# Designing a minibinder for bacterial ATP synthase subunit delta

Target, ATP synthase subunit delta: MKDGILAQRYAKALFAVALEKKVLEKVRGELYDFVTRLEDNAELSYFLRSPERSRAEKRQLVERVFQDRTSSIFFNFLLLLIEKGRIPLYRAVQQAFGILYDQHHRKVRALAITAMPMDKRELETLQSDLAQAMNRTLEIENRVDPAILGGIVLDINGKILDGSVRRQLERLREVVSSRRN

Starting binder: MSLLTKAGIRYIILYLKVSQGGEKLGLKELWREFLKVREKFVEASLISPKEAKKYYKKYEKIRKKIQKKLAKKRR

Predicted starting complex, target first:
Amino acid sequence: MKDGILAQRYAKALFAVALEKKVLEKVRGELYDFVTRLEDNAELSYFLRSPERSRAEKRQLVERVFQDRTSSIFFNFLLLLIEKGRIPLYRAVQQAFGILYDQHHRKVRALAITAMPMDKRELETLQSDLAQAMNRTLEIENRVDPAILGGIVLDINGKILDGSVRRQLERLREVVSSRRN
Amino acid sequence: MSLLTKAGIRYIILYLKVSQGGEKLGLKELWREFLKVREKFVEASLISPKEAKKYYKKYEKIRKKIQKKLAKKRR
Repeated sequence: MKDGILAQRYAKALFAVALEKKVLEKVRGELYDFVTRLEDNAELSYFLRSPERSRAEKRQLVERVFQDRTSSIFFNFLLLLIEKGRIPLYRAVQQAFGILYDQHHRKVRALAITAMPMDKRELETLQSDLAQAMNRTLEIENRVDPAILGGIVLDINGKILDGSVRRQLERLREVVSSRRN
Repeated sequence: MSLLTKAGIRYIILYLKVSQGGEKLGLKELWREFLKVREKFVEASLISPKEAKKYYKKYEKIRKKIQKKLAKKRR
């Protein structure tokens, strides 16, 4: 009884394809509409979940109801669930997809530590570049610390990326002290 | 923005891109060269703007070469 794990696998697969094809918002809407229809229509839900209905019968129904209303990505996902007998996981799939969606859109907070203040344009450019490099939405704030001497230190959710002059001088001192090359 | 800050930002951006791709082995020698040139750039920045500018040009040349290889492997 690993229904949660199996649902996570289906949700991850759908999420990955939707993200790759740049149709994430559309596919999310289609998944949520599908779940709503099943929850609001007991006959539809019973039909698709019934072991007494053949996969061919279920496929015909999904073709008739959804093929012209959904993207090919989501339509083919419904056919996959039918082929594997996994339609009953539809709520768990939606829940797992929602978690992936929220993680994808979760804001990341970053602190940019510099020896001199960054102006607003510089900070906005940095925020955009980091967001693109990380594939995340960021909120960034600048703090001045002359002790870094120059360069920049980024604190991203507690992870330190140190591009400062101070760090380079510390590395030089470590090499001399350790007698290693 | 100062060259030191600009270089530091570009280092971090490149580091993040290299880390995401898992392309470490294919770029090992270039990354090592990049780090050496960055070290010289930082040292030169403590001496004079003229020396800093010289090494910044080398720094940018190698950074762009690494970015080109990252784009090629992703495609």

All structures and binding outcomes here are computed predictions, not measurements.

## The N-terminus and the contact helices

Problem: In the binder's first helix, Leu4 rests against target Val165, and Thr5 grazes target Thr114, Gly151 and Ile152. Does L4I+T5H improve or worsen predicted binding?

Solution: It worsens it, and the variant has no reliable modeled placement. This pair alone cannot show which swap is responsible. The starting design remains the parent, the best design so far, on which each variant is built.

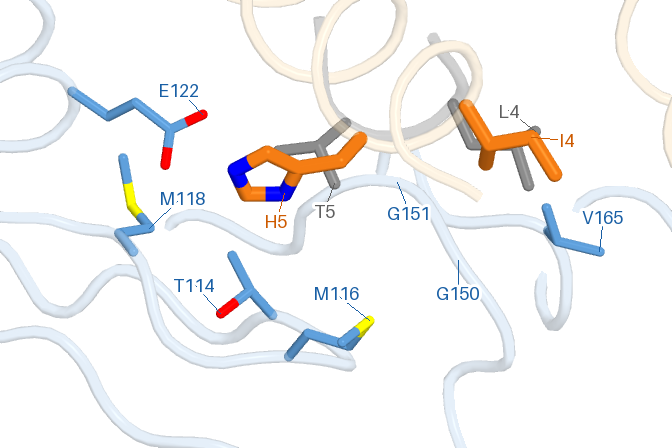
L4I+T5H near target Thr114, Gly151 and Val165, with old side chains gray, new ones orange and target residues blue. In every panel, a dashed line is a polar contact in that particular model; the text goes by what most predictions agree on, which may be fewer bonds.

Problem: Binder Met1, in the N-terminal loop, touches target Glu122 and hydrogen-bonds to it through its own backbone. Does M1A damage binding?

Solution: It doesn't; predicted binding is stable. Ala1 leaves Glu122 and only brushes target Met116, suggesting that the original contact is dispensable. The parent stays.

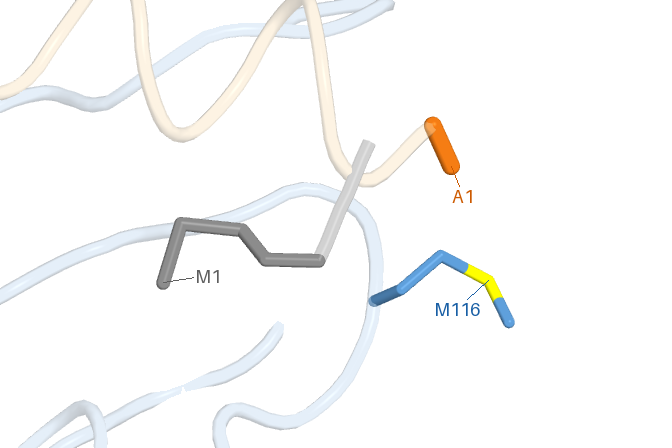
M1A near target Met116, with the old binder laid onto the new pose.

Problem: Binder Leu46, in helix 2, lightly touches target Val165 and Leu169. Would L46Y bind better or worse than the parent?

Solution: About the same, by prediction, so it is not kept. Tyr46 settles against Val165 while binder Arg38 loses target Gln168, changes that may offset each other.

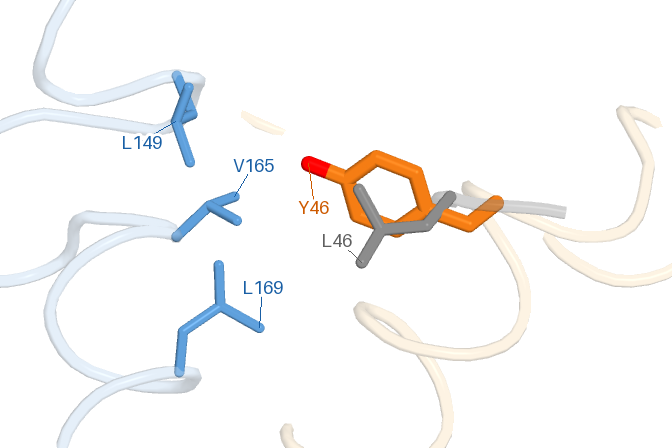
L46Y beside target Leu149, Val165 and Leu169.

Problem: Binder Ile9, in helix 1, nestles against target Leu126 and Ile152. Does I9F improve or worsen binding?

Solution: Neither; the prediction looks neutral, and Ile9 stays. Phe9 additionally reaches target Asp129, Leu130 and Leu154, and binder Met1 gains Leu126. However, binder Ile13 loses Asp129, and binder Gln20 loses its hydrogen bond to target Ala133. The ring seems to trade some contacts for others.

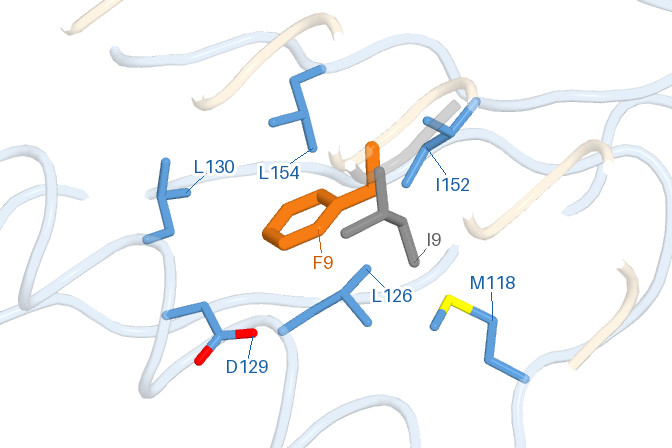
I9F among target Leu126, Asp129, Leu130, Ile152 and Leu154.

Problem: Binder Met1 meets target Glu122, and binder Leu4 meets target Val165. Does M1V+L4I damage binding?

Solution: No, computed binding holds steady, and the parent stays. Both new residues preserve those contacts, though binder Arg38 loses target Gln168. Since Ile4 is tolerated here, His5 becomes the likelier cause of the earlier setback.

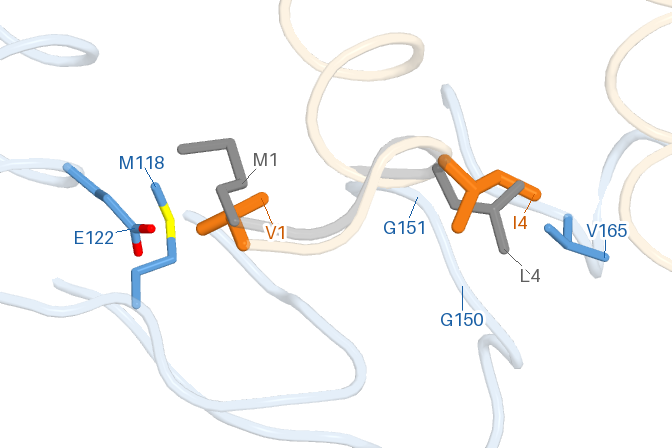
M1V+L4I near target Glu122, Gly151 and Val165.

Problem: Binder Arg38, in helix 2, touches target Gly163 and Gln168 and hydrogen-bonds to the Gly163 backbone. Would R38F bind better or worse than the parent?

Solution: It is predicted to bind about equally and is not kept. Phe38 retains only the contact with Gly163, without the hydrogen bond, so covering that spot may be enough.

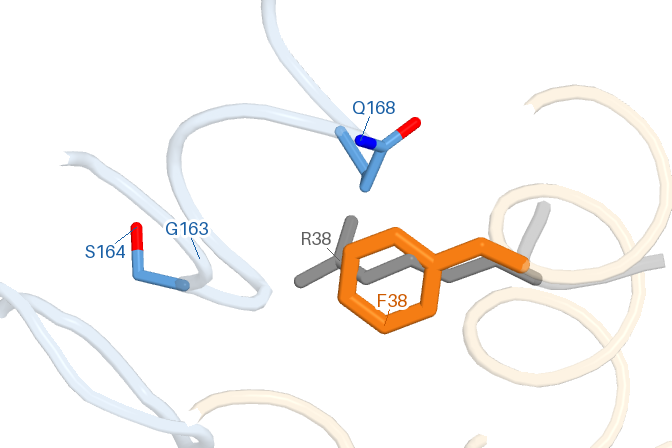
R38F beside target Gly163, Ser164 and Gln168.

Problem: Binder Leu4 makes a nonpolar contact with target Val165. Can you tell whether L4T improves or worsens binding?

Solution: It improves predicted binding and joins the parent. Thr4 keeps Val165, adds target Gly150 and hydrogen-bonds to the backbone of target Gly151, although binder Arg38 loses target Gln168. Glycines leave their backbone accessible, which probably suits threonine's hydroxyl.

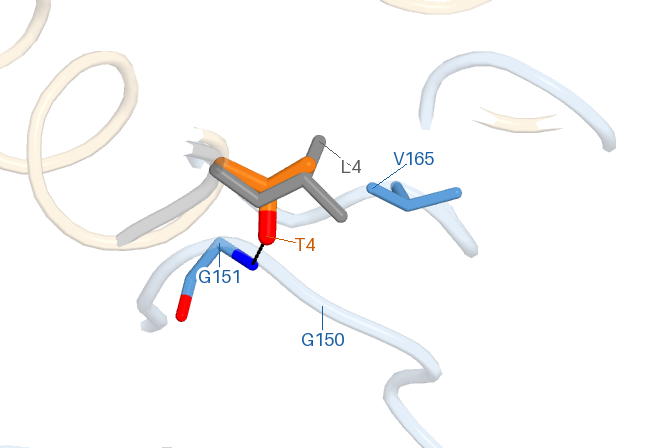
L4T beside target Gly150, Gly151 and Val165.

## The hydrophobic face and its edges

Problem: Binder Leu16, in helix 1, leans on target Leu161, while the binder's terminal Arg75 has no lasting target contact. Does L16I+R75Q damage binding?

Solution: It doesn't; modeled binding improves, and both swaps carry forward. Ile16 keeps Leu161 and adds target Ala133 and Met134, while binder Ile13 loses target Leu130. Isoleucine's branching may fit this nonpolar patch better, but neither swap is tested alone.

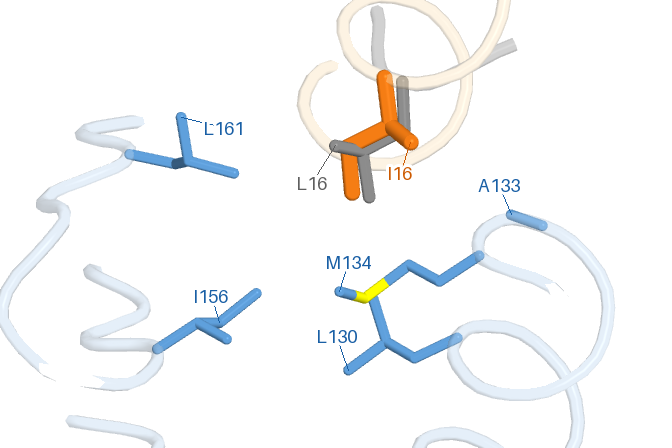
L16I among target Ala133, Met134 and Leu161.

Problem: Binder Ile9 lies against target Leu126 and Ile152. Would I9Q bind better or worse than the parent?

Solution: Worse, by prediction, so it is dropped. Gln9 touches the same residues, but burying a polar amide against them probably costs favorable interactions with water.

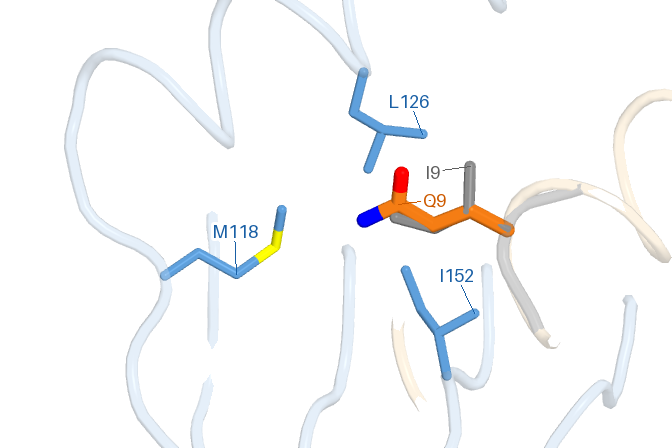
I9Q near target Met118, Leu126 and Ile152.

Problem: Binder Ile9 contacts target Leu126 and Ile152, and binder Val42, in helix 2, contacts target Val165 and Gln168. Does I9E+V42F improve or worsen binding?

Solution: It greatly worsens predicted binding and is discarded. No dependable pose emerges. A charge in the nonpolar patch is a plausible cause, given I9Q, but the bulk of Phe42 could also contribute.

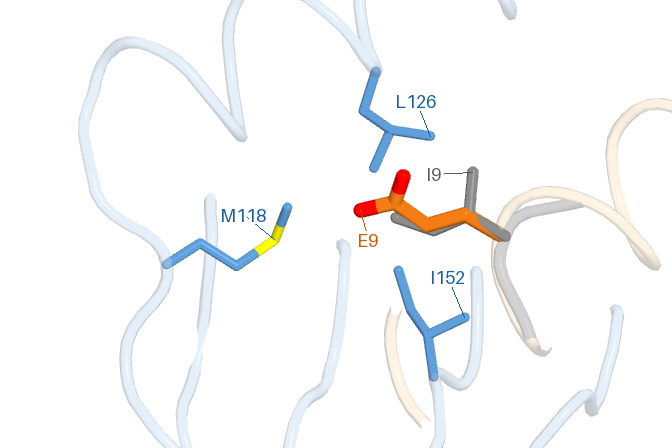
I9E with target Met118, Leu126 and Ile152.

Problem: Binder Thr4 and Arg38 hydrogen-bond to the backbones of target Gly151 and Gly163, respectively. Does T4N+R38S damage binding?

Solution: It does; predicted binding suffers badly, and the parent stays. The variant cannot be placed with confidence. Asn4 may miss threonine's geometry, or Ser38 may be too short to cover Gly163; their effects cannot be separated.

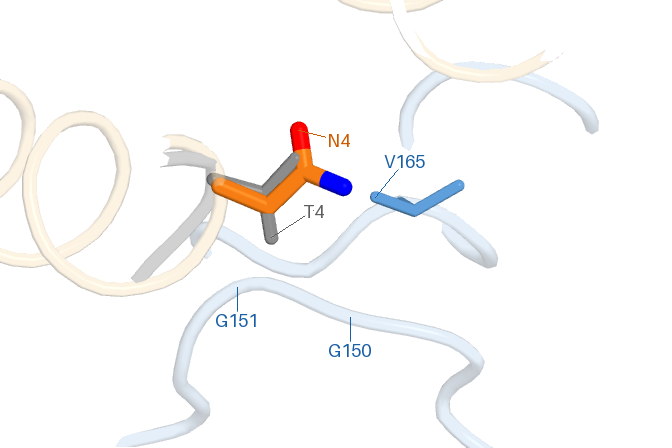
T4N with target Gly150, Gly151 and Val165.

Problem: Binder Met1 still touches and hydrogen-bonds to target Glu122. Would M1R bind better or worse than the parent?

Solution: It is expected to bind worse and is dropped. Arg1 leaves Glu122 and merely skims target Met116, while binder Ile13 regains target Leu130. Alanine loses Glu122 harmlessly in an earlier parent, so arginine's size or charge may be the trouble.

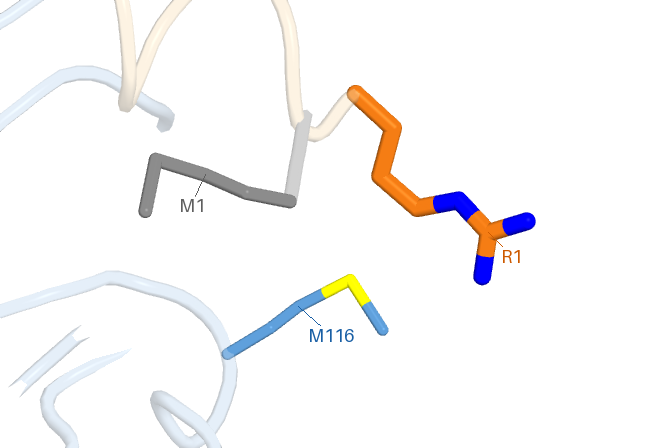
M1R near target Met116, with the old binder superimposed on the new pose.

## Around target Leu161 and Gln168

Problem: Binder Val42 sits against target Val165 and Gln168. Can you tell whether V42N improves or worsens binding?

Solution: It improves computed binding and enters the parent. Asn42 keeps both contacts and hydrogen-bonds to Gln168. Binder Glu43 and Leu46 also reach Gln168, and binder Glu39 forms a salt bridge with target Arg171. An amide appears to suit this partly polar surface.

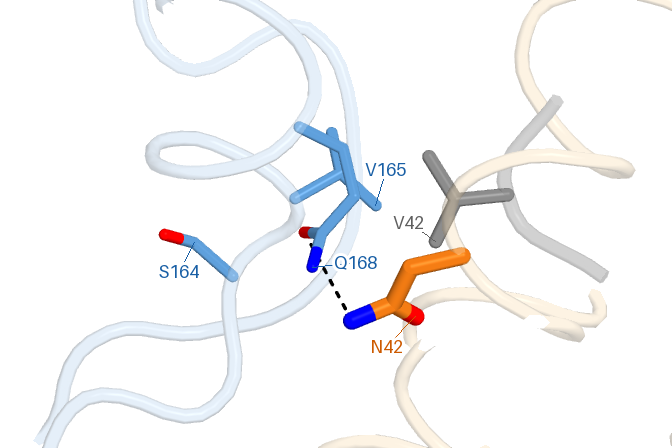
V42N beside target Ser164, Val165 and Gln168.

Problem: Binder Tyr15, in helix 1, presses against target Leu161. Does Y15L damage binding?

Solution: Yes, predicted binding falls sharply, so Tyr15 stays. Leu15 hardly reaches Leu161. Binder Ile12 gains target Ile152, but binder Glu39 loses its salt bridge and binder Leu46 loses target Gln168. The larger aromatic side chain may help seat both helices.

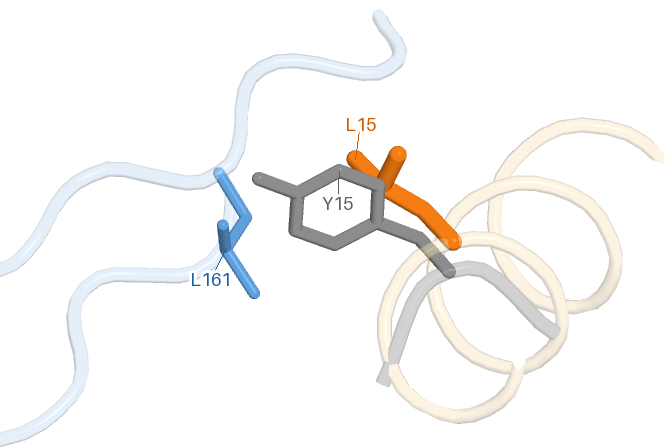
Y15L beside target Leu161.

## Beyond the contact surface

Problem: Binder Ser19, in helix 1, and Leu25, in a binder loop, make no persistent target contact. Would S19E+L25P bind better or worse than the parent?

Solution: Better, by prediction, and both swaps are kept. Neither new residue steadily engages the target, so contacts do not explain the gain. Glutamate might favor the helix, or proline stiffen the loop.

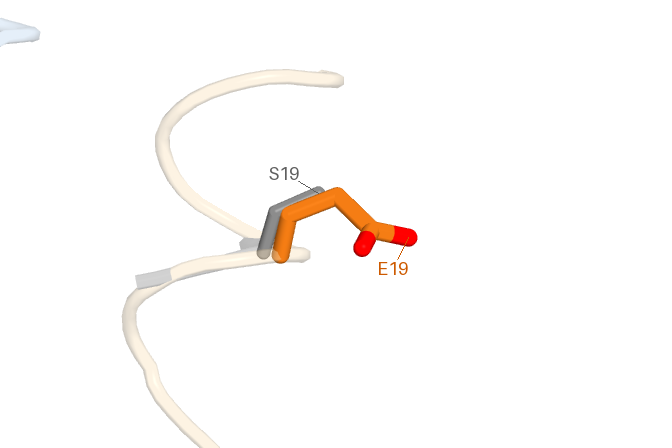
S19E, with no target residue close enough to draw.

Problem: Binder Arg63, in helix 3, has no regular partner on the target. Does R63Y improve or worsen binding?

Solution: It worsens modeled binding and is dropped. Tyr63 also lacks a target partner, while binder Arg38 gains target Gln168 and binder Ile12 loses target Gly163. These distant shifts offer no clear explanation.

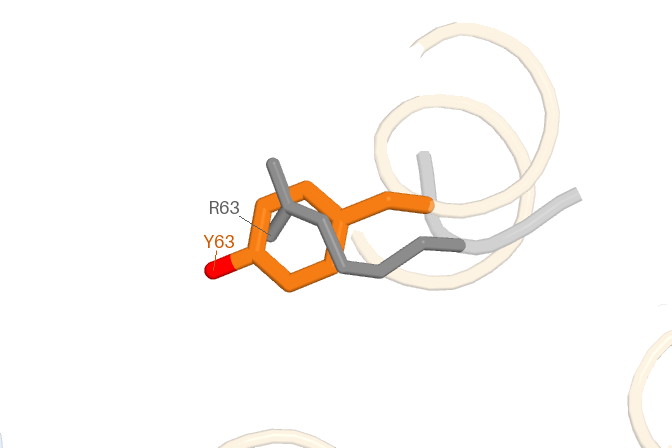
R63Y, with no target residue within drawing range.

## What this target wants from a binder

The best design carries L4T+L16I+S19E+L25P+V42N+R75Q. It is predicted to bind far better than the starting binder, with a confidently modeled interface.

Final binder: MSLTTKAGIRYIILYIKVEQGGEKPGLKELWREFLKVREKFNEASLISPKEAKKYYKKYEKIRKKIQKKLAKKRQ

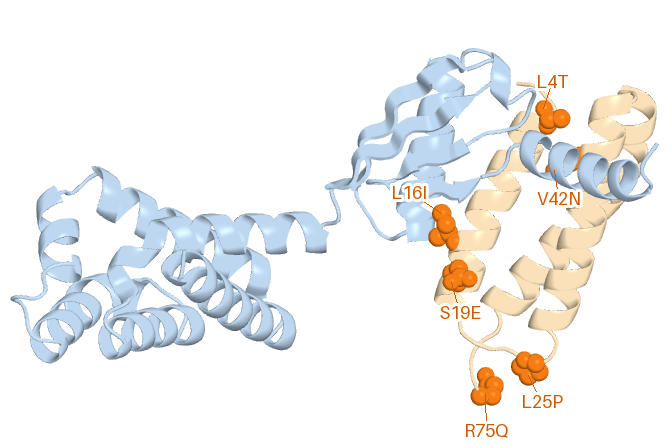
The final complex, with the target pale blue, the binder pale orange and side chains that differ from the start as orange spheres.

The predictions favor a hydrophobic face on helix 1. Binder position 9 suits isoleucine or phenylalanine against target Leu126 and Ile152. Binder Ile12, Tyr15 and Ile16 gather around target Leu161, with Ile16, gained in a paired swap, extending to target Ala133 and Met134.

Around that face, they favor short polar side chains with a hydrogen-bond partner: binder Thr4 for the backbone of target Gly151, and binder Asn42 for target Gln168, accompanied by binder Glu39 pairing with target Arg171. Either arginine or phenylalanine at binder position 38 can cover target Gly163. Away from the interface, binder Glu19 and Pro25 are favored together.

The predictions argue against glutamine at binder position 9, leucine at 15, arginine at 1 and tyrosine at 63, as well as L4I+T5H, I9E+V42F and T4N+R38S. Larger rings at binder positions 9 and 46 add local contact without improving predicted binding, so a swap is best judged across the whole interface.